The target is a DUF1858 domain-containing protein from Tissierellia.

Target sequence: MKLEKSTKIGELVEKYPEVKNFLKTLSPEYSNLDNPELFAMMKDIATLEMVAIKGGFEFDELKEKLENFINA

Starting antibody Fv, numbered sequentially along each chain: VH: QVQLVQSGAEVKKPGSSVKVSCKASGYTQTMFNMNWVRQAPGQGLEYLGIIINKDGKTNYNEKFKGRVTITADKSTSTAYMELSSLRSEDTAVYYCARLIVIDGSSQLHKYVWGQGTMVTVSS VL: DVVMTQSPLSLPVTLGQPASISCRSSQSLVDNMFFSSLYWFQQRPGQSPRRLIHNVSNRDSGVPDRFSGSGSGTDFTLKISRVEAEDVGVYYCMQDNGYHKTFGQGTKLEIK

In silico complex, binder last:
Amino acid sequence: MKLEKSTKIGELVEKYPEVKNFLKTLSPEYSNLDNPELFAMMKDIATLEMVAIKGGFEFDELKEKLENFINA
Amino acid sequence: QVQLVQSGAEVKKPGSSVKVSCKASGYTQTMFNMNWVRQAPGQGLEYLGIIINKDGKTNYNEKFKGRVTITADKSTSTAYMELSSLRSEDTAVYYCARLIVIDGSSQLHKYVWGQGTMVTVSS
Amino acid sequence: DVVMTQSPLSLPVTLGQPASISCRSSQSLVDNMFFSSLYWFQQRPGQSPRRLIHNVSNRDSGVPDRFSGSGSGTDFTLKISRVEAEDVGVYYCMQDNGYHKTFGQGTKLEIK
Repeated sequence: MKLEKSTKIGELVEKYPEVKNFLKTLSPEYSNLDNPELFAMMKDIATLEMVAIKGGFEFDELKEKLENFINA
Repeated sequence: QVQLVQSGAEVKKPGSSVKVSCKASGYTQTMFNMNWVRQAPGQGLEYLGIIINKDGKTNYNEKFKGRVTITADKSTSTAYMELSSLRSEDTAVYYCARLIVIDGSSQLHKYVWGQGTMVTVSS
Repeated sequence: DVVMTQSPLSLPVTLGQPASISCRSSQSLVDNMFFSSLYWFQQRPGQSPRRLIHNVSNRDSGVPDRFSGSGSGTDFTLKISRVEAEDVGVYYCMQDNGYHKTFGQGTKLEIK
């Protein structure tokens, strides 16, 4: 799939389920991904731009890390 | 040893501007997602804002009424905070802070603060 | 605007005794799950602040396990199970809603 600033975290994780655990390895700030209630509430709202901000990444930096993981 | 090293203390007159720099030492990383916080003498921490990305996206504390400008220069690994129309109430220590990767793996991160820059505004 | 209110503002504690610091937000932090979170910082006298806790309850690396965070919604707590002399300082909660960050007023912990 094409990774854009507006891509929702839920659609990314649905297509690539291992991305959830991968994100947790990138930053301690992503520990909330383990909370299924919180994830269910935000999966259709949180964009990859917002995810990058949360983890301390610039968007293109996060995009590259995700693309490398998905294509491996 | 990643450090955020800030520019030195400044004494300014009311109505002038100050520009504080914050440079990463010992590790080259983008200076985006850099937060700025100040602390007036004997007072608590007050959030000023953040530079988010290379397109210049920022979020600022509204209390500063557009007096604050936060920027970053990737080529020098330096972030800046400029505060204009200074008042005596702006006398404070100004800090930069962000999450920093401590080693080359993504498994170790540290939230790092600069040493602080004292800005004194007096006539 | 989210306002963070800490209680107490001054906390004298006997060495070896527990301490508890309350932080209350004017708005629920649940509404923005990934981006709404609560952090705790410690500032020892004469030093820059240090982050202790991220995402309500997760200790940062190198933070002693006598520090713990808890809470949800609008009510959050930092606990120190047994206060040591090195714990003297001011403790701040901070909320981050993805757009703005707001500190509480600070709680000054002192050994009595």

Every structure and binding outcome described here is a computational prediction, and none has been measured.

The first trial makes the substitution VH H109Y in the starting design, our initial reference, where this CDR-H3 histidine rests against target P28. The thing to know about H109Y is that it is predicted to weaken the interaction severely. The variant cannot be placed reliably on the target, so there are no new contacts to read, but the larger ring may not fit beside the proline.

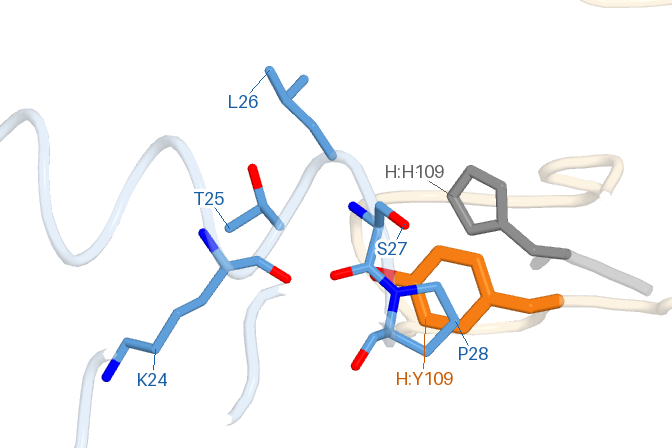
VH H109Y laid onto the reference pose near target K24 to P28, with the old side chain gray, the new one orange and target residues blue. Here and below, any dashes link polar atoms that lie close in one sampled model; the description keeps to bonds found in a majority of the models.

Next is VH L99Q, at a CDR-H3 leucine that lies against target E29 and G55. Following L99Q, the target is expected to be bound far less well than by the reference. No dependable binding geometry emerges. Glutamine is of similar size, so I suspect the cost lies in putting a polar amide where nonpolar packing is needed.

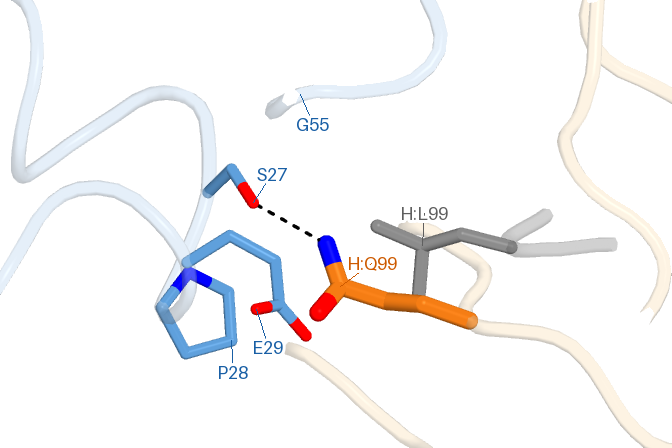
VH L99Q with target S27, P28, E29 and G55.

VH H109D returns to the histidine against target P28. Introduced into the reference, it produces a large loss in predicted binding, and the arrangement of the complex becomes uncertain. A carboxylate is probably a poor neighbor for the proline ring, which offers nothing to compensate for stripping water from a charge.

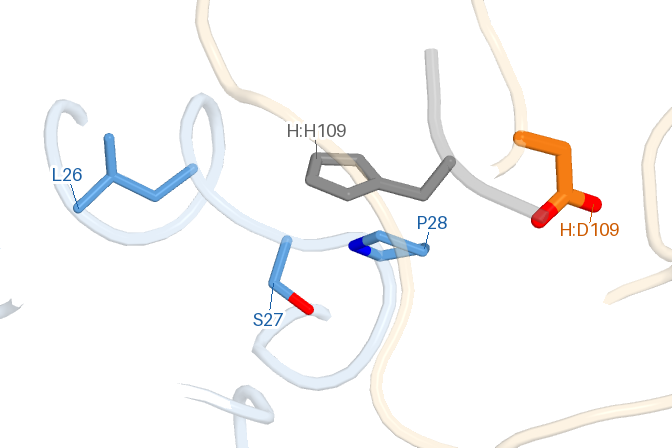
VH H109D laid onto the reference pose beside target L26, S27 and P28.

In CDR-H1, VH N33S shortens an asparagine that hydrogen-bonds to the backbone of target F57. With this substitution, the modelled Fv binds much less readily and has no well-defined placement. Serine may be too short to keep the hydrogen bond, while offering little packing surface in exchange.

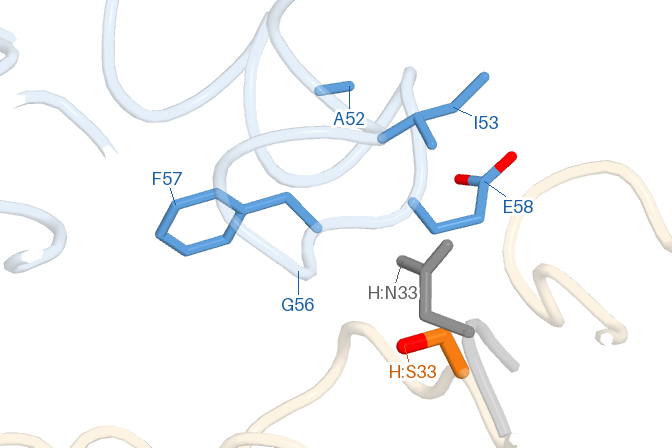
VH N33S superimposed on the reference pose, with target A52, I53, G56, F57 and E58.

VH I52L replaces the CDR-H2 isoleucine touching target I53 with its isomer. The prediction is that I52L strongly disfavors complex formation. There is no trustworthy structure to inspect, but since size and hydrophobicity hardly change, the position of the side chain's branch is the likely issue.

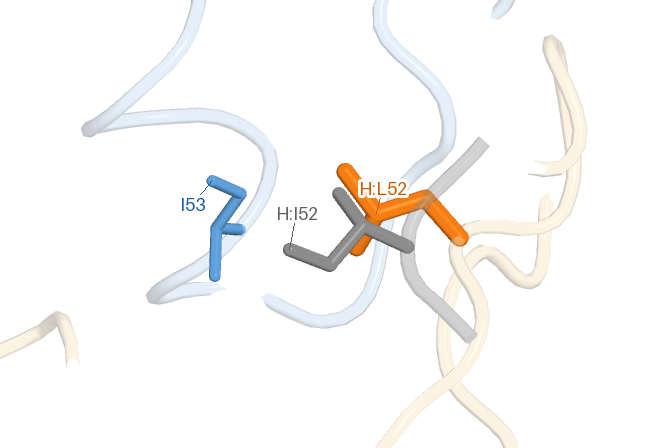
VH I52L laid onto the reference pose next to target I53.

VH N33L puts a hydrocarbon side chain in place of the asparagine bonded to the target F57 backbone. The main point about N33L is that it greatly strengthens the predicted interaction, and this variant becomes the reference. Leucine gives up the hydrogen bond and nestles against target I53, G56 and F57. Taken with the serine result, this suggests that filling a largely nonpolar patch is worth more here than offering a polar group.

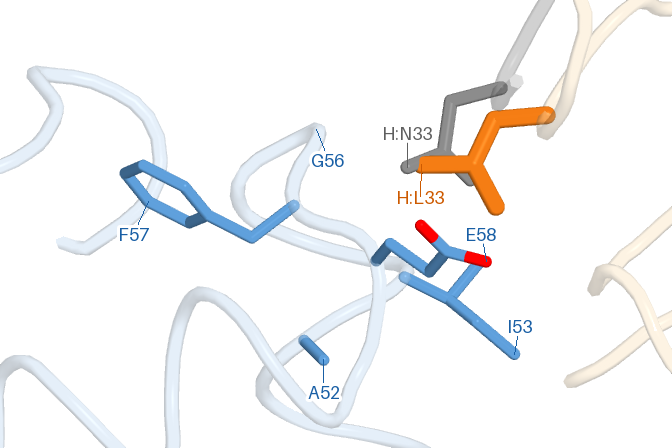
VH N33L among target A52, I53, G56, F57 and E58.

On the other chain, VL V30E changes a CDR-L1 valine that contacts target M41. Following V30E, the target is predicted to be held far more weakly than by the reference, and no convincing complex is obtained. Target M41 and nearby L38 present a greasy helical surface, which presumably suits valine much better than a charged glutamate.

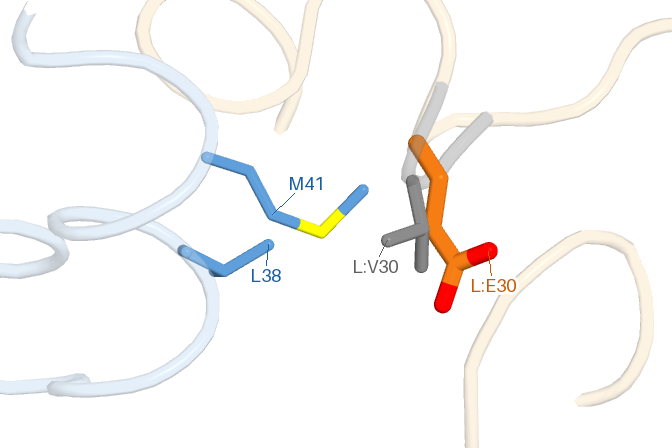
VL V30E with target L38 and M41.

VH L99R places a positive charge at the leucine lying against target E29 and G55. Introduced into the reference, it produces a steep loss in computed binding, with no reliable docking arrangement. One might expect arginine to pair with the glutamate, but both polar replacements tried here fare badly, which points to a need for compact nonpolar packing.

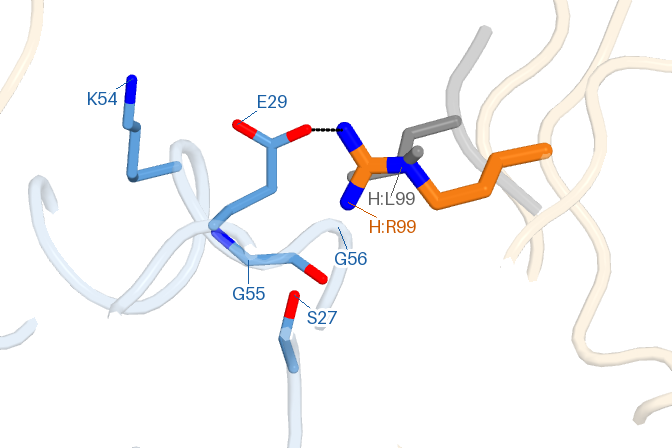
VH L99R with target S27, E29, K54, G55 and G56.

VL F35L trims a CDR-L1 phenylalanine that sits against target M50 and K54. Carrying F35L, the Fv is predicted to bind about as before, and the reference keeps phenylalanine. Leucine retains target M50 and trades K54 for M42, while VL H54 loses its contact with target P28. The changes seem to balance, so an aromatic ring is probably not essential here.

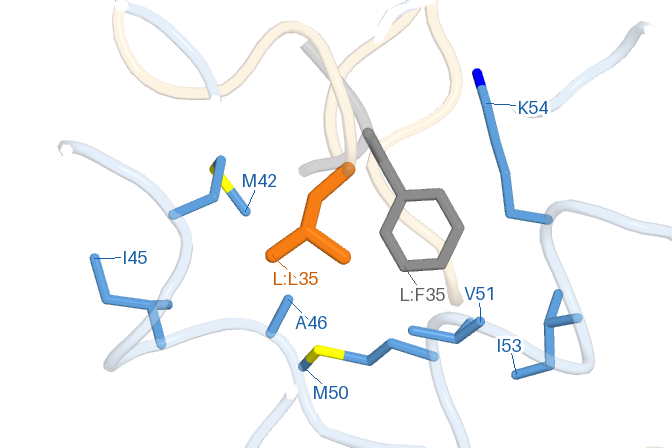
VL F35L amid target M42, I45, A46, M50, V51, I53 and K54.

VH H109V replaces a histidine that, in the current reference, hydrogen-bonds to target S27 and touches both S27 and P28. H109V likely favors complex formation: predicted binding improves, and it is carried forward with N33L. Valine keeps only the P28 contact. Set beside tyrosine and aspartate, although those were tried before N33L, it suggests that a small nonpolar group best suits the proline and that the hydrogen bond is dispensable.

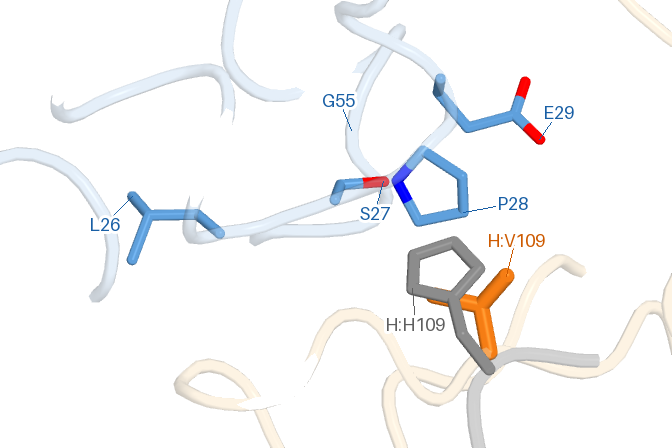
VH H109V with target L26 to E29 and G55.

Nearby in CDR-H3, VH Q107P removes a glutamine that hydrogen-bonds to the backbone of target K24 and leans on T25. What to know about Q107P is that it leaves the predicted strength of the interaction about the same, so it is not kept. Proline contacts target L26 instead, and VL Y39 gains a hydrogen bond to target E29. These gains may offset what the glutamine supplied.

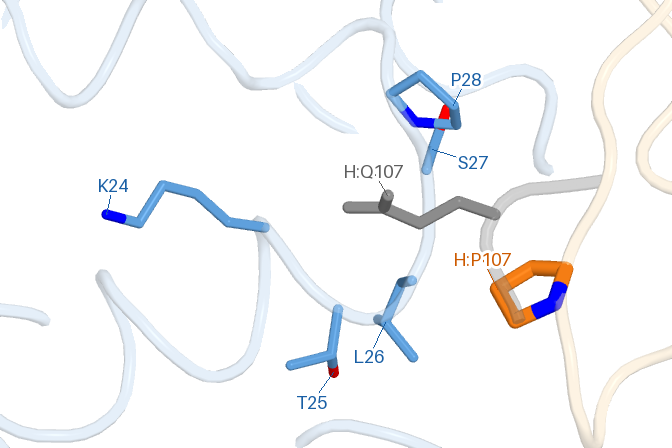
VH Q107P alongside target K24 to P28.

VH N53D gives a negative charge to a CDR-H2 asparagine that currently hydrogen-bonds to target E49. Following N53D, the target is expected to be bound better than by the reference, and this variant takes over that role. Aspartate forms a salt bridge with target K5, though it also sits close to the like charge of E49. Elsewhere, VH L99 picks up contact with target G55, and VL F34 with target K54. The ion pair and added packing plausibly outweigh the repulsion.

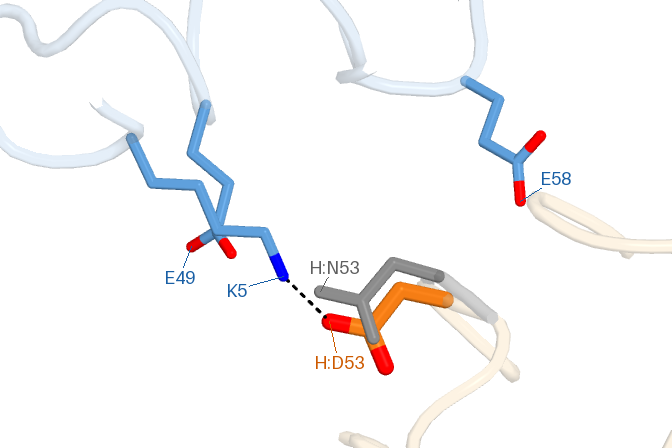
VH N53D with target K5, E49 and E58.

One residue along, VH K54N exchanges the lysine that forms a salt bridge with target D60. Introduced into the reference, it produces a loss in predicted binding, so lysine stays. Asparagine makes no persistent contact with the target, probably because it has neither the reach nor the charge to engage the aspartate.

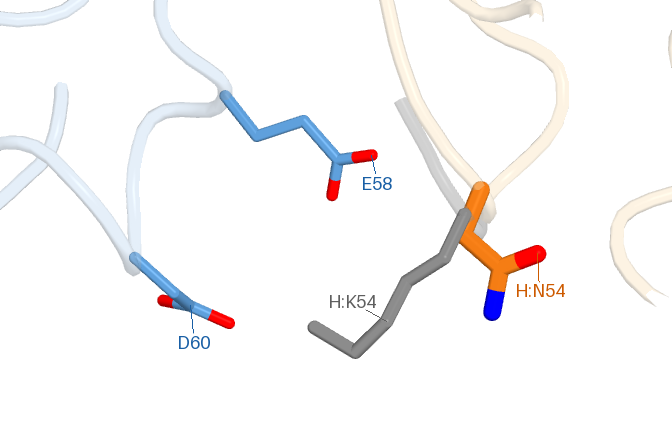
VH K54N with target E58 and D60.

VH Q107F revisits the glutamine bonded to the target K24 backbone, which now also touches T25 and S27. With phenylalanine in place, the modelled Fv binds less readily, and the reference stands. The ring lies against target T25 and L26, and VL F35 gains a contact with target Y30. Proline also gave up the hydrogen bond, with no net penalty, so that loss alone is an incomplete explanation. The bulky ring may simply fit less comfortably.

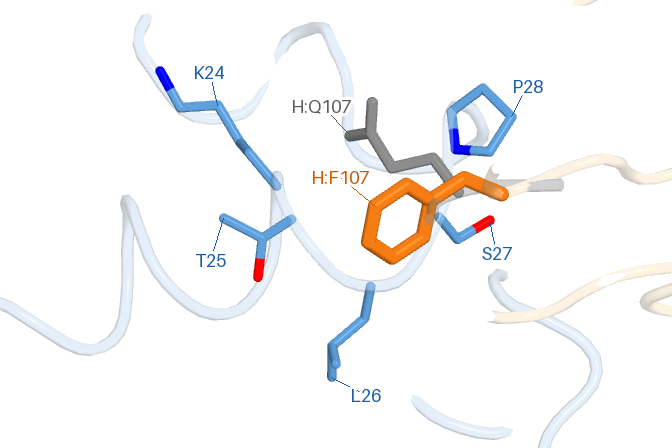
VH Q107F alongside target K24 to P28.

VH I52M puts a flexible, unbranched side chain where isoleucine meets target I53. By prediction, I52M strongly disfavors complex formation. Methionine still touches I53, while VH Q107 gains contact with target P28 and VL F34 loses contact with target K54. These modest shifts do not explain so large a drop, though together with the leucine result it suggests that isoleucine's particular shape matters.

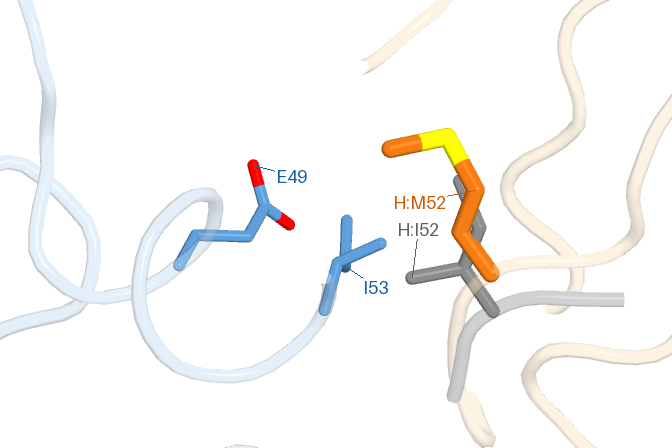
VH I52M with target E49 and I53.

VH L33R replaces the leucine nestled against target I53, G56 and F57. The thing to know about L33R is that it sharply weakens the computed interaction, leaving the Fv without a credible position on the target. A long, charged side chain is presumably hard to accommodate in this patch, consistent with leucine outperforming both asparagine and serine.

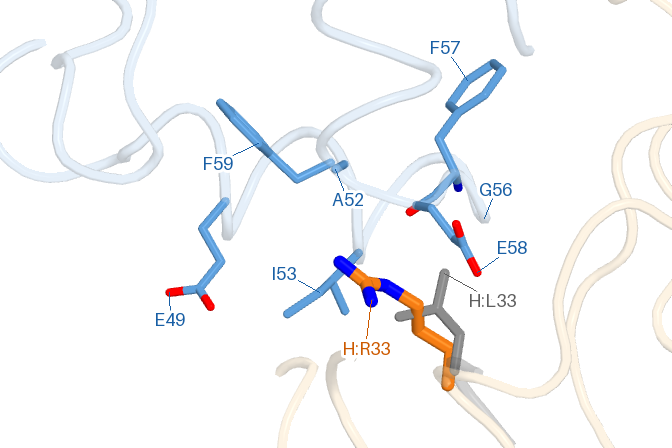
VH L33R with target E49, A52, I53 and G56 to F59.

At the base of CDR-H3, VH R98T shortens an arginine that hydrogen-bonds to the backbone of target G56. Following R98T, the target is predicted to be bound far more poorly than by the reference, so arginine is retained. Threonine has no lasting target contact, and VL H54 loses its packing against target P28. The short side chain probably cannot reach the backbone, and the arginine may also help support the loop.

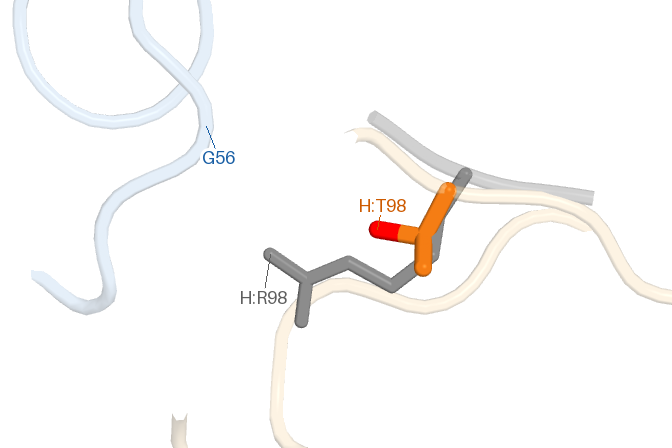
VH R98T with target G56.

The best design overall carries VH N33L, N53D and H109V, with VL unchanged. It is predicted to bind far better than the starting design, and its interface is modelled with moderate confidence.

Its sequence: VH: QVQLVQSGAEVKKPGSSVKVSCKASGYTQTMFLMNWVRQAPGQGLEYLGIIIDKDGKTNYNEKFKGRVTITADKSTSTAYMELSSLRSEDTAVYYCARLIVIDGSSQLVKYVWGQGTMVTVSS VL: DVVMTQSPLSLPVTLGQPASISCRSSQSLVDNMFFSSLYWFQQRPGQSPRRLIHNVSNRDSGVPDRFSGSGSGTDFTLKISRVEAEDVGVYYCMQDNGYHKTFGQGTKLEIK

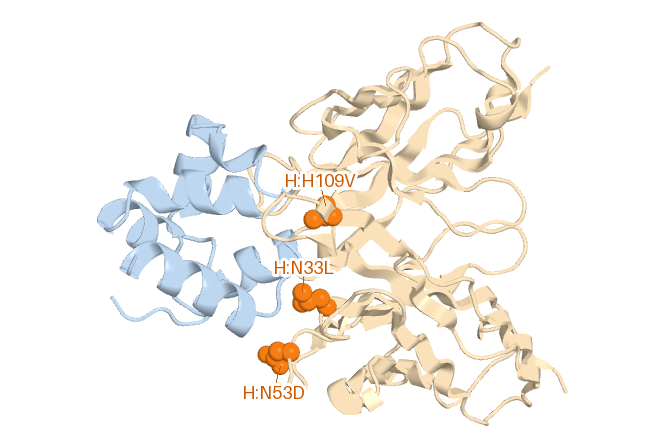
The whole final complex, with the target pale blue, the Fv pale orange and the side chains of VH L33, D53 and V109 as orange spheres.

What the predictions favor against this target is, first, nonpolar side chains of the appropriate shape. They prefer leucine at VH 33 against target I53, G56 and F57, isoleucine at VH 52 against target I53, leucine at VH 99 against target E29 and G55, and a small valine at VH 109 against target P28. On VL, they favor valine over glutamate at position 30, facing target L38 and M41, while position 35 accepts either phenylalanine or leucine.

Around that packing, they favor polar groups with specific partners: VH R98 reaching the target G56 backbone, VH D53 paired with target K5, and VH K54 paired with target D60. The final model also has salt bridges from VH K57 to target E49 and from VL R51 to target E29, although no trial tests them.

The predictions argue against putting charged or polar groups at the nonpolar sites, even with an opposite charge nearby, and against shortening VH R98 or K54. They also disfavor large aromatic rings at VH 109 and at VH 107, where glutamine and proline do about equally well. Hydrophobicity alone does not appear to be enough, since at VH 52 even leucine and methionine carry a large predicted cost.